# Varying a minibinder against a Bacteroidota HIT family protein

The target was a HIT family protein from Bacteroidota, or possibly one domain of it.

Target sequence: MSEMSVTCPFCNLKGEIEIICETENCIAFYDGFPVNPGHALVIPKRHIANYFELSCEEIQEMQIVLRRVKGIIDERYHPDGFNIGVNVNEAAGQSVFHVHMHLIPRYKDDVENPKGGVRGVIPHKQKY

Starting binder sequence: LLIFSEYYLENADHFVKIYARIFKRIYKRRKKLRRKRKGKKGKSKKGKKKLRRTDRQYRKVRDDMYQYARLLKNNGYTRQYNQMMSVLERYQ

All structures and outcomes here were computed rather than measured, with each effect judged by comparing predicted complexes.

## 1. V61Q

Val61, in the binder's second helix, only grazed the target's Arg76. With V61Q, the computed binding was tighter, and this variant became the template for further substitutions.

Gln61 brushed the target's Tyr77 instead. A longer, polar side chain may suit this partly polar surface, though so faint a contact explains little.

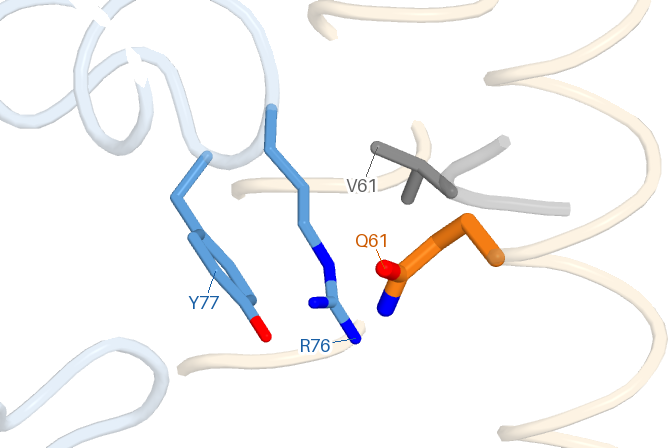
V61Q beside the target's Arg76 and Tyr77, with the old side chain in gray, the new one in orange and target residues in blue. Throughout, dashed lines are the polar contacts of just the one model drawn; a bond that most other predictions lack is treated as absent in the text.

## 2. D64E

Asp64, a turn further along the same helix, formed a salt bridge with the target's Arg76. The D64E mutant showed enhanced predicted binding and became the template.

Glu64 kept the bridge while also hydrogen bonding to and packing against the target's Tyr77. One extra methylene probably gave it the necessary reach. Contacts also rearranged along the binder's N-terminal loop.

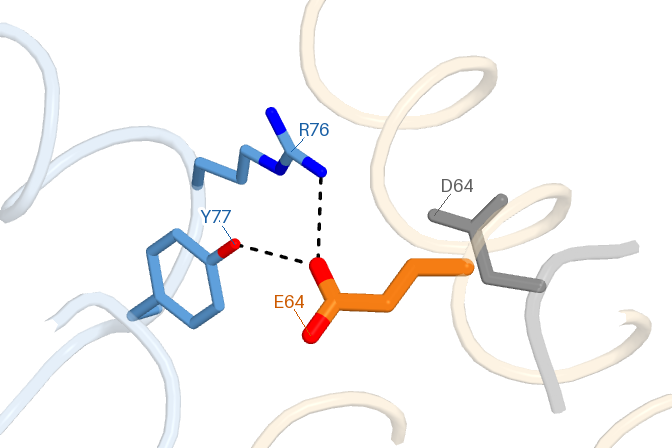
D64E with the target's Arg76 and Tyr77.

## 3. E89R

Glu89, in the binder's third helix, had no lasting contact with the target. According to the prediction, E89R left the binder about as good at holding on, so the template stood.

Arg89 found no partner either. The charge reversal was presumably too far from the interface to matter.

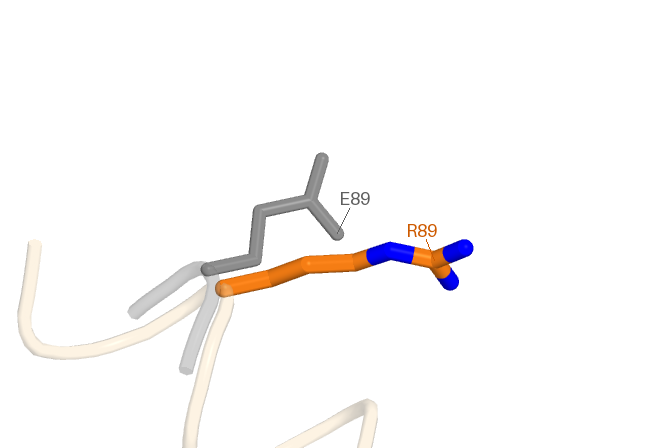
E89R, with no target residue near enough to draw.

## 4. I22K+E64F

Ile22, in the binder's first helix, nestled against the target's Pro37, Tyr77 and Tyr107, while Glu64 engaged Arg76 and Tyr77. Computed binding for I22K+E64F was far weaker, and the pair was dropped.

No reliable binding arrangement emerged. Lysine would bring a charge into a hydrophobic cluster, and phenylalanine could not make glutamate's polar bonds. Either or both could have been responsible.

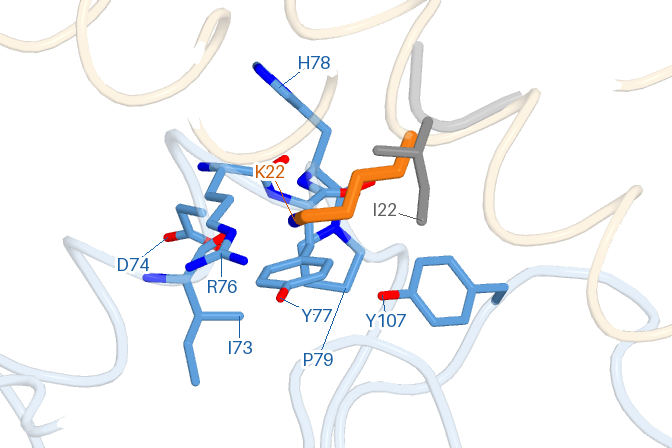
I22K laid onto the earlier design's pose, among target residues including Arg76, Tyr77, His78 and Tyr107.

## 5. L2N+I22Y

Leu2, in the binder's N-terminal loop, skimmed the target's Asp31, and Ile22 sat against Pro37, Tyr77 and Tyr107. Predicted binding of the L2N+I22Y mutant was greatly diminished, leaving the template unchanged.

The binder again could not be placed with confidence. A tyrosine ring may be too bulky for the space isoleucine filled, although Asn2 could also have contributed.

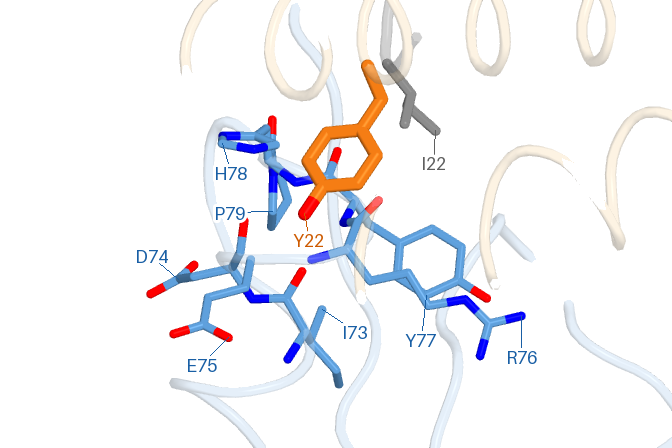
I22Y laid onto the earlier design's pose, near target residues including Arg76, Tyr77 and His78.

## 6. L1K+F15V

The backbone of binder Leu1 hydrogen bonded to that of the target's Glu16, and Phe15, in the first helix, rested on the target's Pro37. The prediction made L1K+F15V much worse at holding the target, and it was set aside.

Lys1 only brushed the target's Glu16 and Gly32, and Val15 had no steady partner. Binder Ile22 also lost the target's Pro37, and Arg25 its salt bridge to Asp80. Valine was plausibly too short to replace the ring, but its effect was not isolated.

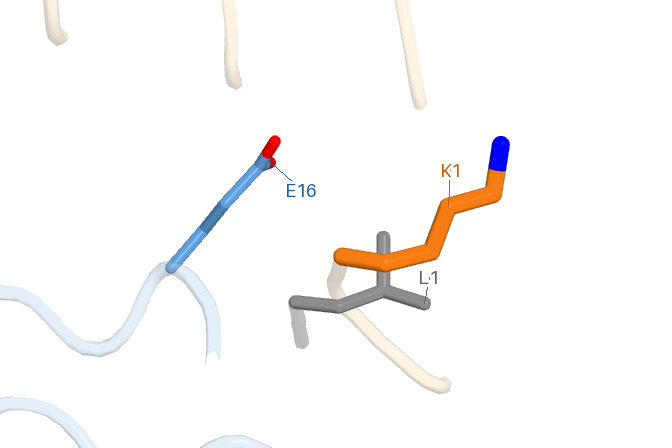
L1K near the target's Glu16, with the old binder laid onto the new pose.

## 7. Y19F

Tyr19, in the binder's first helix, leaned on the target's Pro37. For Y19F, the computed result was much weaker binding, so the tyrosine stayed.

Phe19 still met Pro37, but the binder shifted, and its Ile3 lost a backbone hydrogen bond to the target's Gly32. The missing hydroxyl may have helped set the binder's position, though the contacts did not show how.

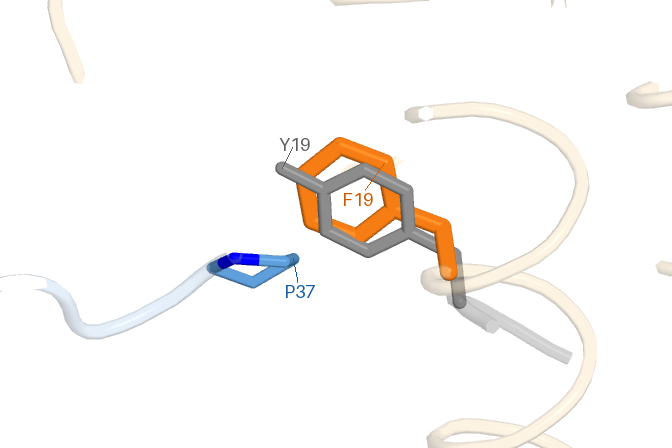
Y19F with the target's Pro37.

## 8. L2P+Y7H

In the template, Leu2 lay lightly against the target's Asp31, and first-helix Tyr7 just reached the target's Val35. The L2P+Y7H mutant had enhanced predicted binding and took over as the template.

The binder settled differently. His7 packed against the target's Phe33 and Pro34 and hydrogen bonded to the Pro34 backbone, while Pro2 grazed Glu18 and Arg76. Binder Ile3 moved onto the target's Glu16 and Ile17. The smaller ring may have fitted the target's loop better, or proline may have stiffened the binder's tail.

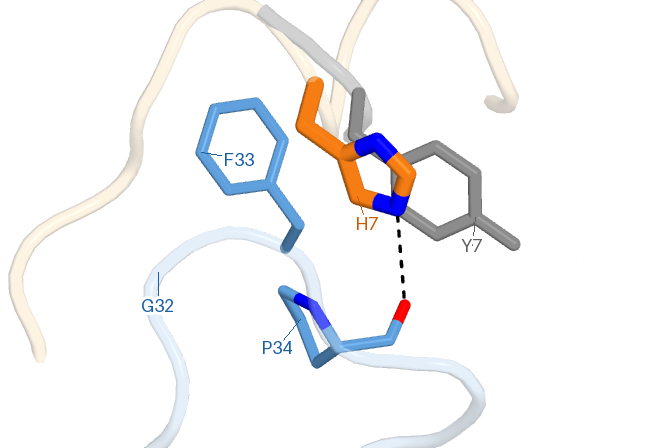
Y7H beside the target's Gly32, Phe33 and Pro34, with the old binder laid onto the new pose.

## 9. P2K+S5T+Y19L+I22Y

Binder Pro2 grazed the target's Glu18 and Arg76, and Ser5 hydrogen bonded to the target's Gly32 backbone. Tyr19 and Ile22 shared the target's Pro37, with Ile22 also meeting Tyr77 and Tyr107. This variant was predicted to be far worse at holding the target and was discarded.

No trustworthy pose was found. Suspicion falls on positions 19 and 22, where earlier changes also accompanied large losses, but the four effects could not be separated.

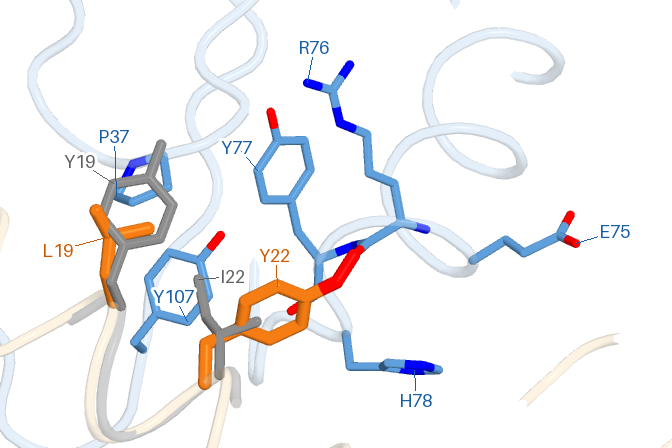
I22Y and Y19L among target residues including Pro37, Tyr77 and Tyr107.

## 10. R25K+K45R+E89R

Arg25, in the binder's first helix, packed on the target's His78, hydrogen bonded to its backbone and formed a salt bridge with Asp80. Binder Lys45 and Glu89 had no regular partners. Computed binding was essentially unaltered, and the template was retained.

Lys25 kept both polar links but lost the packing, while Arg45 and Arg89 stayed clear of the target. Either long, positive side chain seemed adequate at position 25.

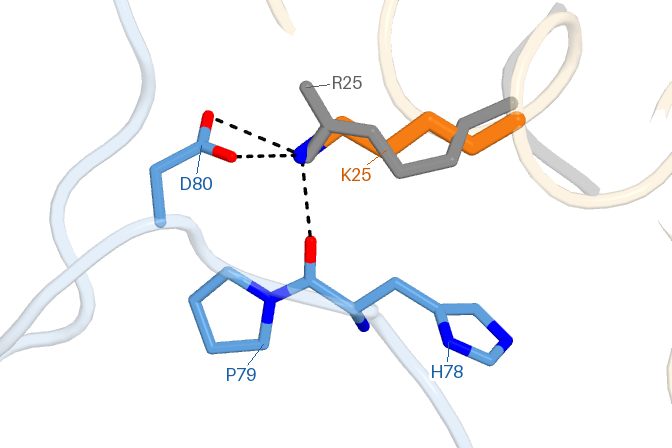
R25K with the target's His78, Pro79 and Asp80.

## 11. F15Y

Binder Phe15 now lay across the target's Pro34, Asn36 and Pro37. In the F15Y mutant, predicted binding was sharply diminished, so phenylalanine remained.

Tyr15 hydrogen bonded to the target's Asn36 and Val35 backbone, but of its packing partners it kept only Pro37. The binder's Ile3 and Ser5 also lost contacts. Accommodating the hydroxyl probably disturbed a close fit, costing more than the new bonds returned.

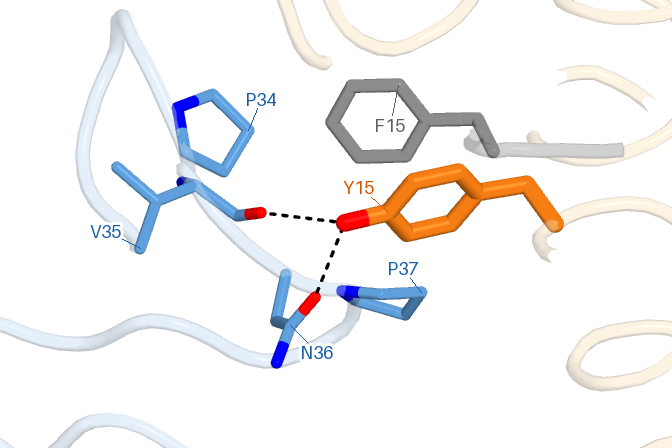
F15Y against the target's Pro34, Val35, Asn36 and Pro37.

## 12. S5N+K17R+K40G

Binder Ser5 bonded to the target's Gly32 backbone, first-helix Lys17 skimmed the target's Asp109 and Asp110, and Lys40 sat in a loop without a steady partner. According to the prediction, the combination held the target better, and it became the template.

Asn5 kept the Gly32 bond, Gly40 remained out of contact, and Arg17 hydrogen bonded to the Asp109 backbone. Binder Leu1 also gained a backbone bond to the target's Glu18. Arginine's reach and multiple hydrogen bond donors may suit the acidic loop, although no variant tested it alone.

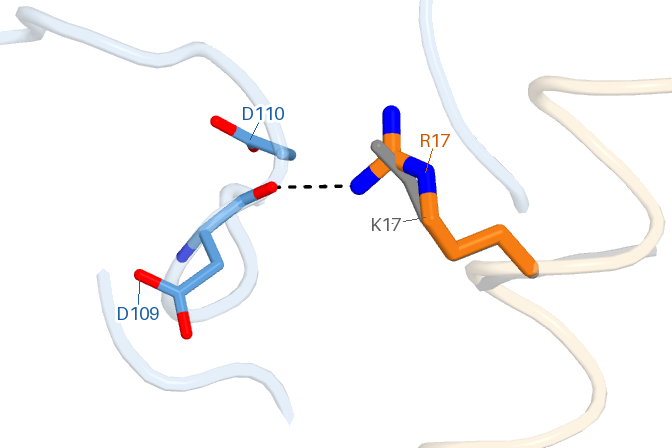
K17R with the target's Asp109 and Asp110.

## 13. R25K

Binder Arg25 still engaged the target's His78 and Asp80. For R25K alone, computed binding was about the same, and the template did not change.

Lys25 again preserved the backbone hydrogen bond and salt bridge while giving up the packing on His78, suggesting that the polar links mattered more.

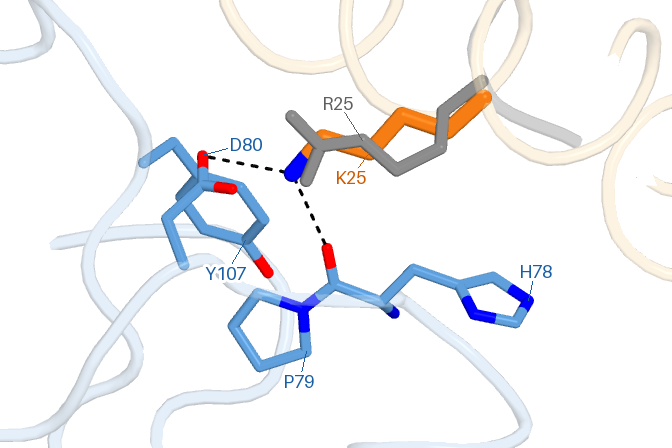
R25K near the target's His78, Pro79, Asp80 and Tyr107.

## 14. R21K+R25K+Q57G+K60Y

Arg21, in the binder's first helix, packed on the target's Lys108, bonded to its backbone and formed a salt bridge with Asp109. Arg25 held the target's His78 and Asp80. In the second helix, Gln57 grazed the target's Glu75 and His78, and Lys60 had no consistent contact. The mutant's predicted binding was enhanced, and all four substitutions entered the template.

Tyr60 hydrogen bonded to the target's Tyr30 and Arg76 and packed against Arg76 and Tyr77. Lys25 matched arginine's contacts, while Lys21 and Gly57 made only glancing ones, and binder Glu64 lost its bridge to Arg76. Tyr60, offering both a ring and a hydroxyl, was the likeliest contributor, but was never isolated.

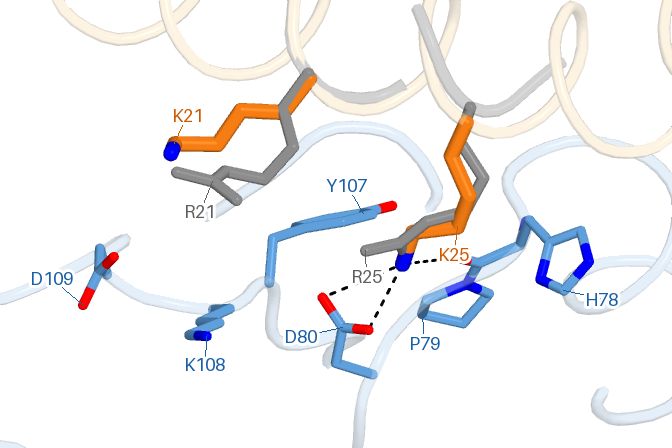
R25K and R21K near target residues including His78, Asp80, Lys108 and Asp109.

## 15. H7N+K21R+E64D

Binder His7 gripped the target's Phe33 and Pro34, Lys21 brushed Lys108 and Asp109, and Glu64 bonded to and packed on Tyr77. This variant was predicted to hold the target much less well, and the template was kept.

Asn7 retained the target's Phe33 but traded Pro34 for a bond to the Gly32 backbone. Arg21 and Asp64 regained salt bridges to the target's Asp109 and Arg76, yet Asp64 lost Tyr77. The Pro34 and Tyr77 contacts may have been worth more than those bridges.

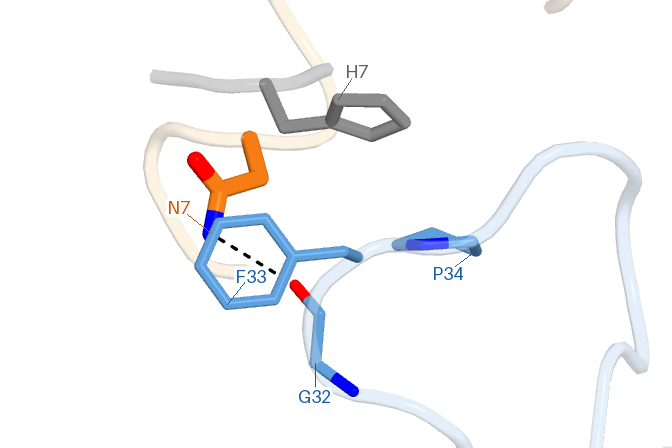
H7N with the target's Gly32, Phe33 and Pro34.

## 16. I3V

Ile3, in the binder's N-terminal loop, rested on the target's Glu16 and Ile17. Computed binding for I3V was practically unaltered, so isoleucine stayed.

Val3 met the same two residues, suggesting that the extra carbon added little.

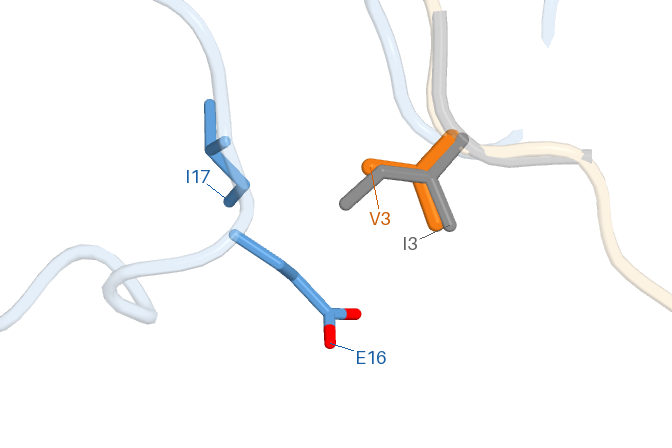
I3V with the target's Glu16 and Ile17.

## 17. Y8L

Tyr8, in the binder's first helix, packed against the target's Pro34. The Y8L mutant roughly preserved predicted binding and was not adopted.

Leu8 only skimmed Pro34, and several N-terminal contacts rearranged. With binder His7 and Phe15 also covering that proline, this ring may have been dispensable.

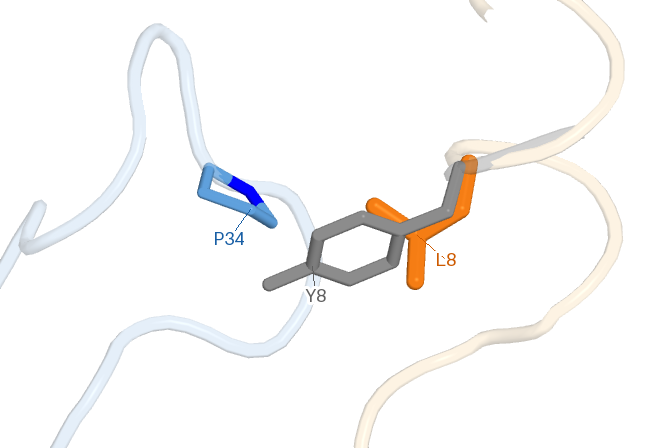
Y8L with the target's Pro34.

## The final design

The best design was variant 14, predicted to bind far better than the start and with a confidently modelled interface. It carried L2P+S5N+Y7H+K17R+R21K+R25K+K40G+Q57G+K60Y+V61Q+D64E.

Final binder sequence: LPIFNEHYLENADHFVRIYAKIFKKIYKRRKKLRRKRKGGKGKSKKGKKKLRRTDRGYRYQRDEMYQYARLLKNNGYTRQYNQMMSVLERYQ

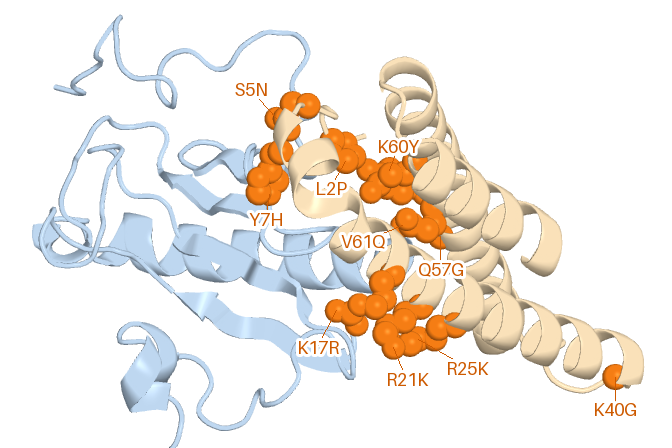
The final complex, with the target in pale blue, the binder in pale orange and side chains differing from the start as orange spheres.

## What this target wants

The predictions favored close packing over the target's Phe33 to Pro37 loop and neighbouring Tyr77 and Tyr107. The binder supplied this with histidine at 7, phenylalanine at 15, isoleucine at 18 and 22, and tyrosine at 19, while His14 hydrogen bonded to the loop.

Around that core, they favored long side chains able to hydrogen bond. Binder Gln61 and Glu64 each helped alone and met the target's Tyr77. Tyr60, against the target's Arg76 and Tyr77, and Arg17, beside Asp109 and Asp110, arrived in improved combinations. Position 25 accepted lysine or arginine opposite the target's Asp80, and positions 3, 8 and 89 tolerated the changes tried.

The predictions argued against adding a hydroxyl at binder position 15 or removing it at 19. Charged or bulky replacements for Ile22 also look risky, though they were only tried in combination. Extra hydrogen bonds or salt bridges did not rescue variants that gave up packing on the target's Pro34.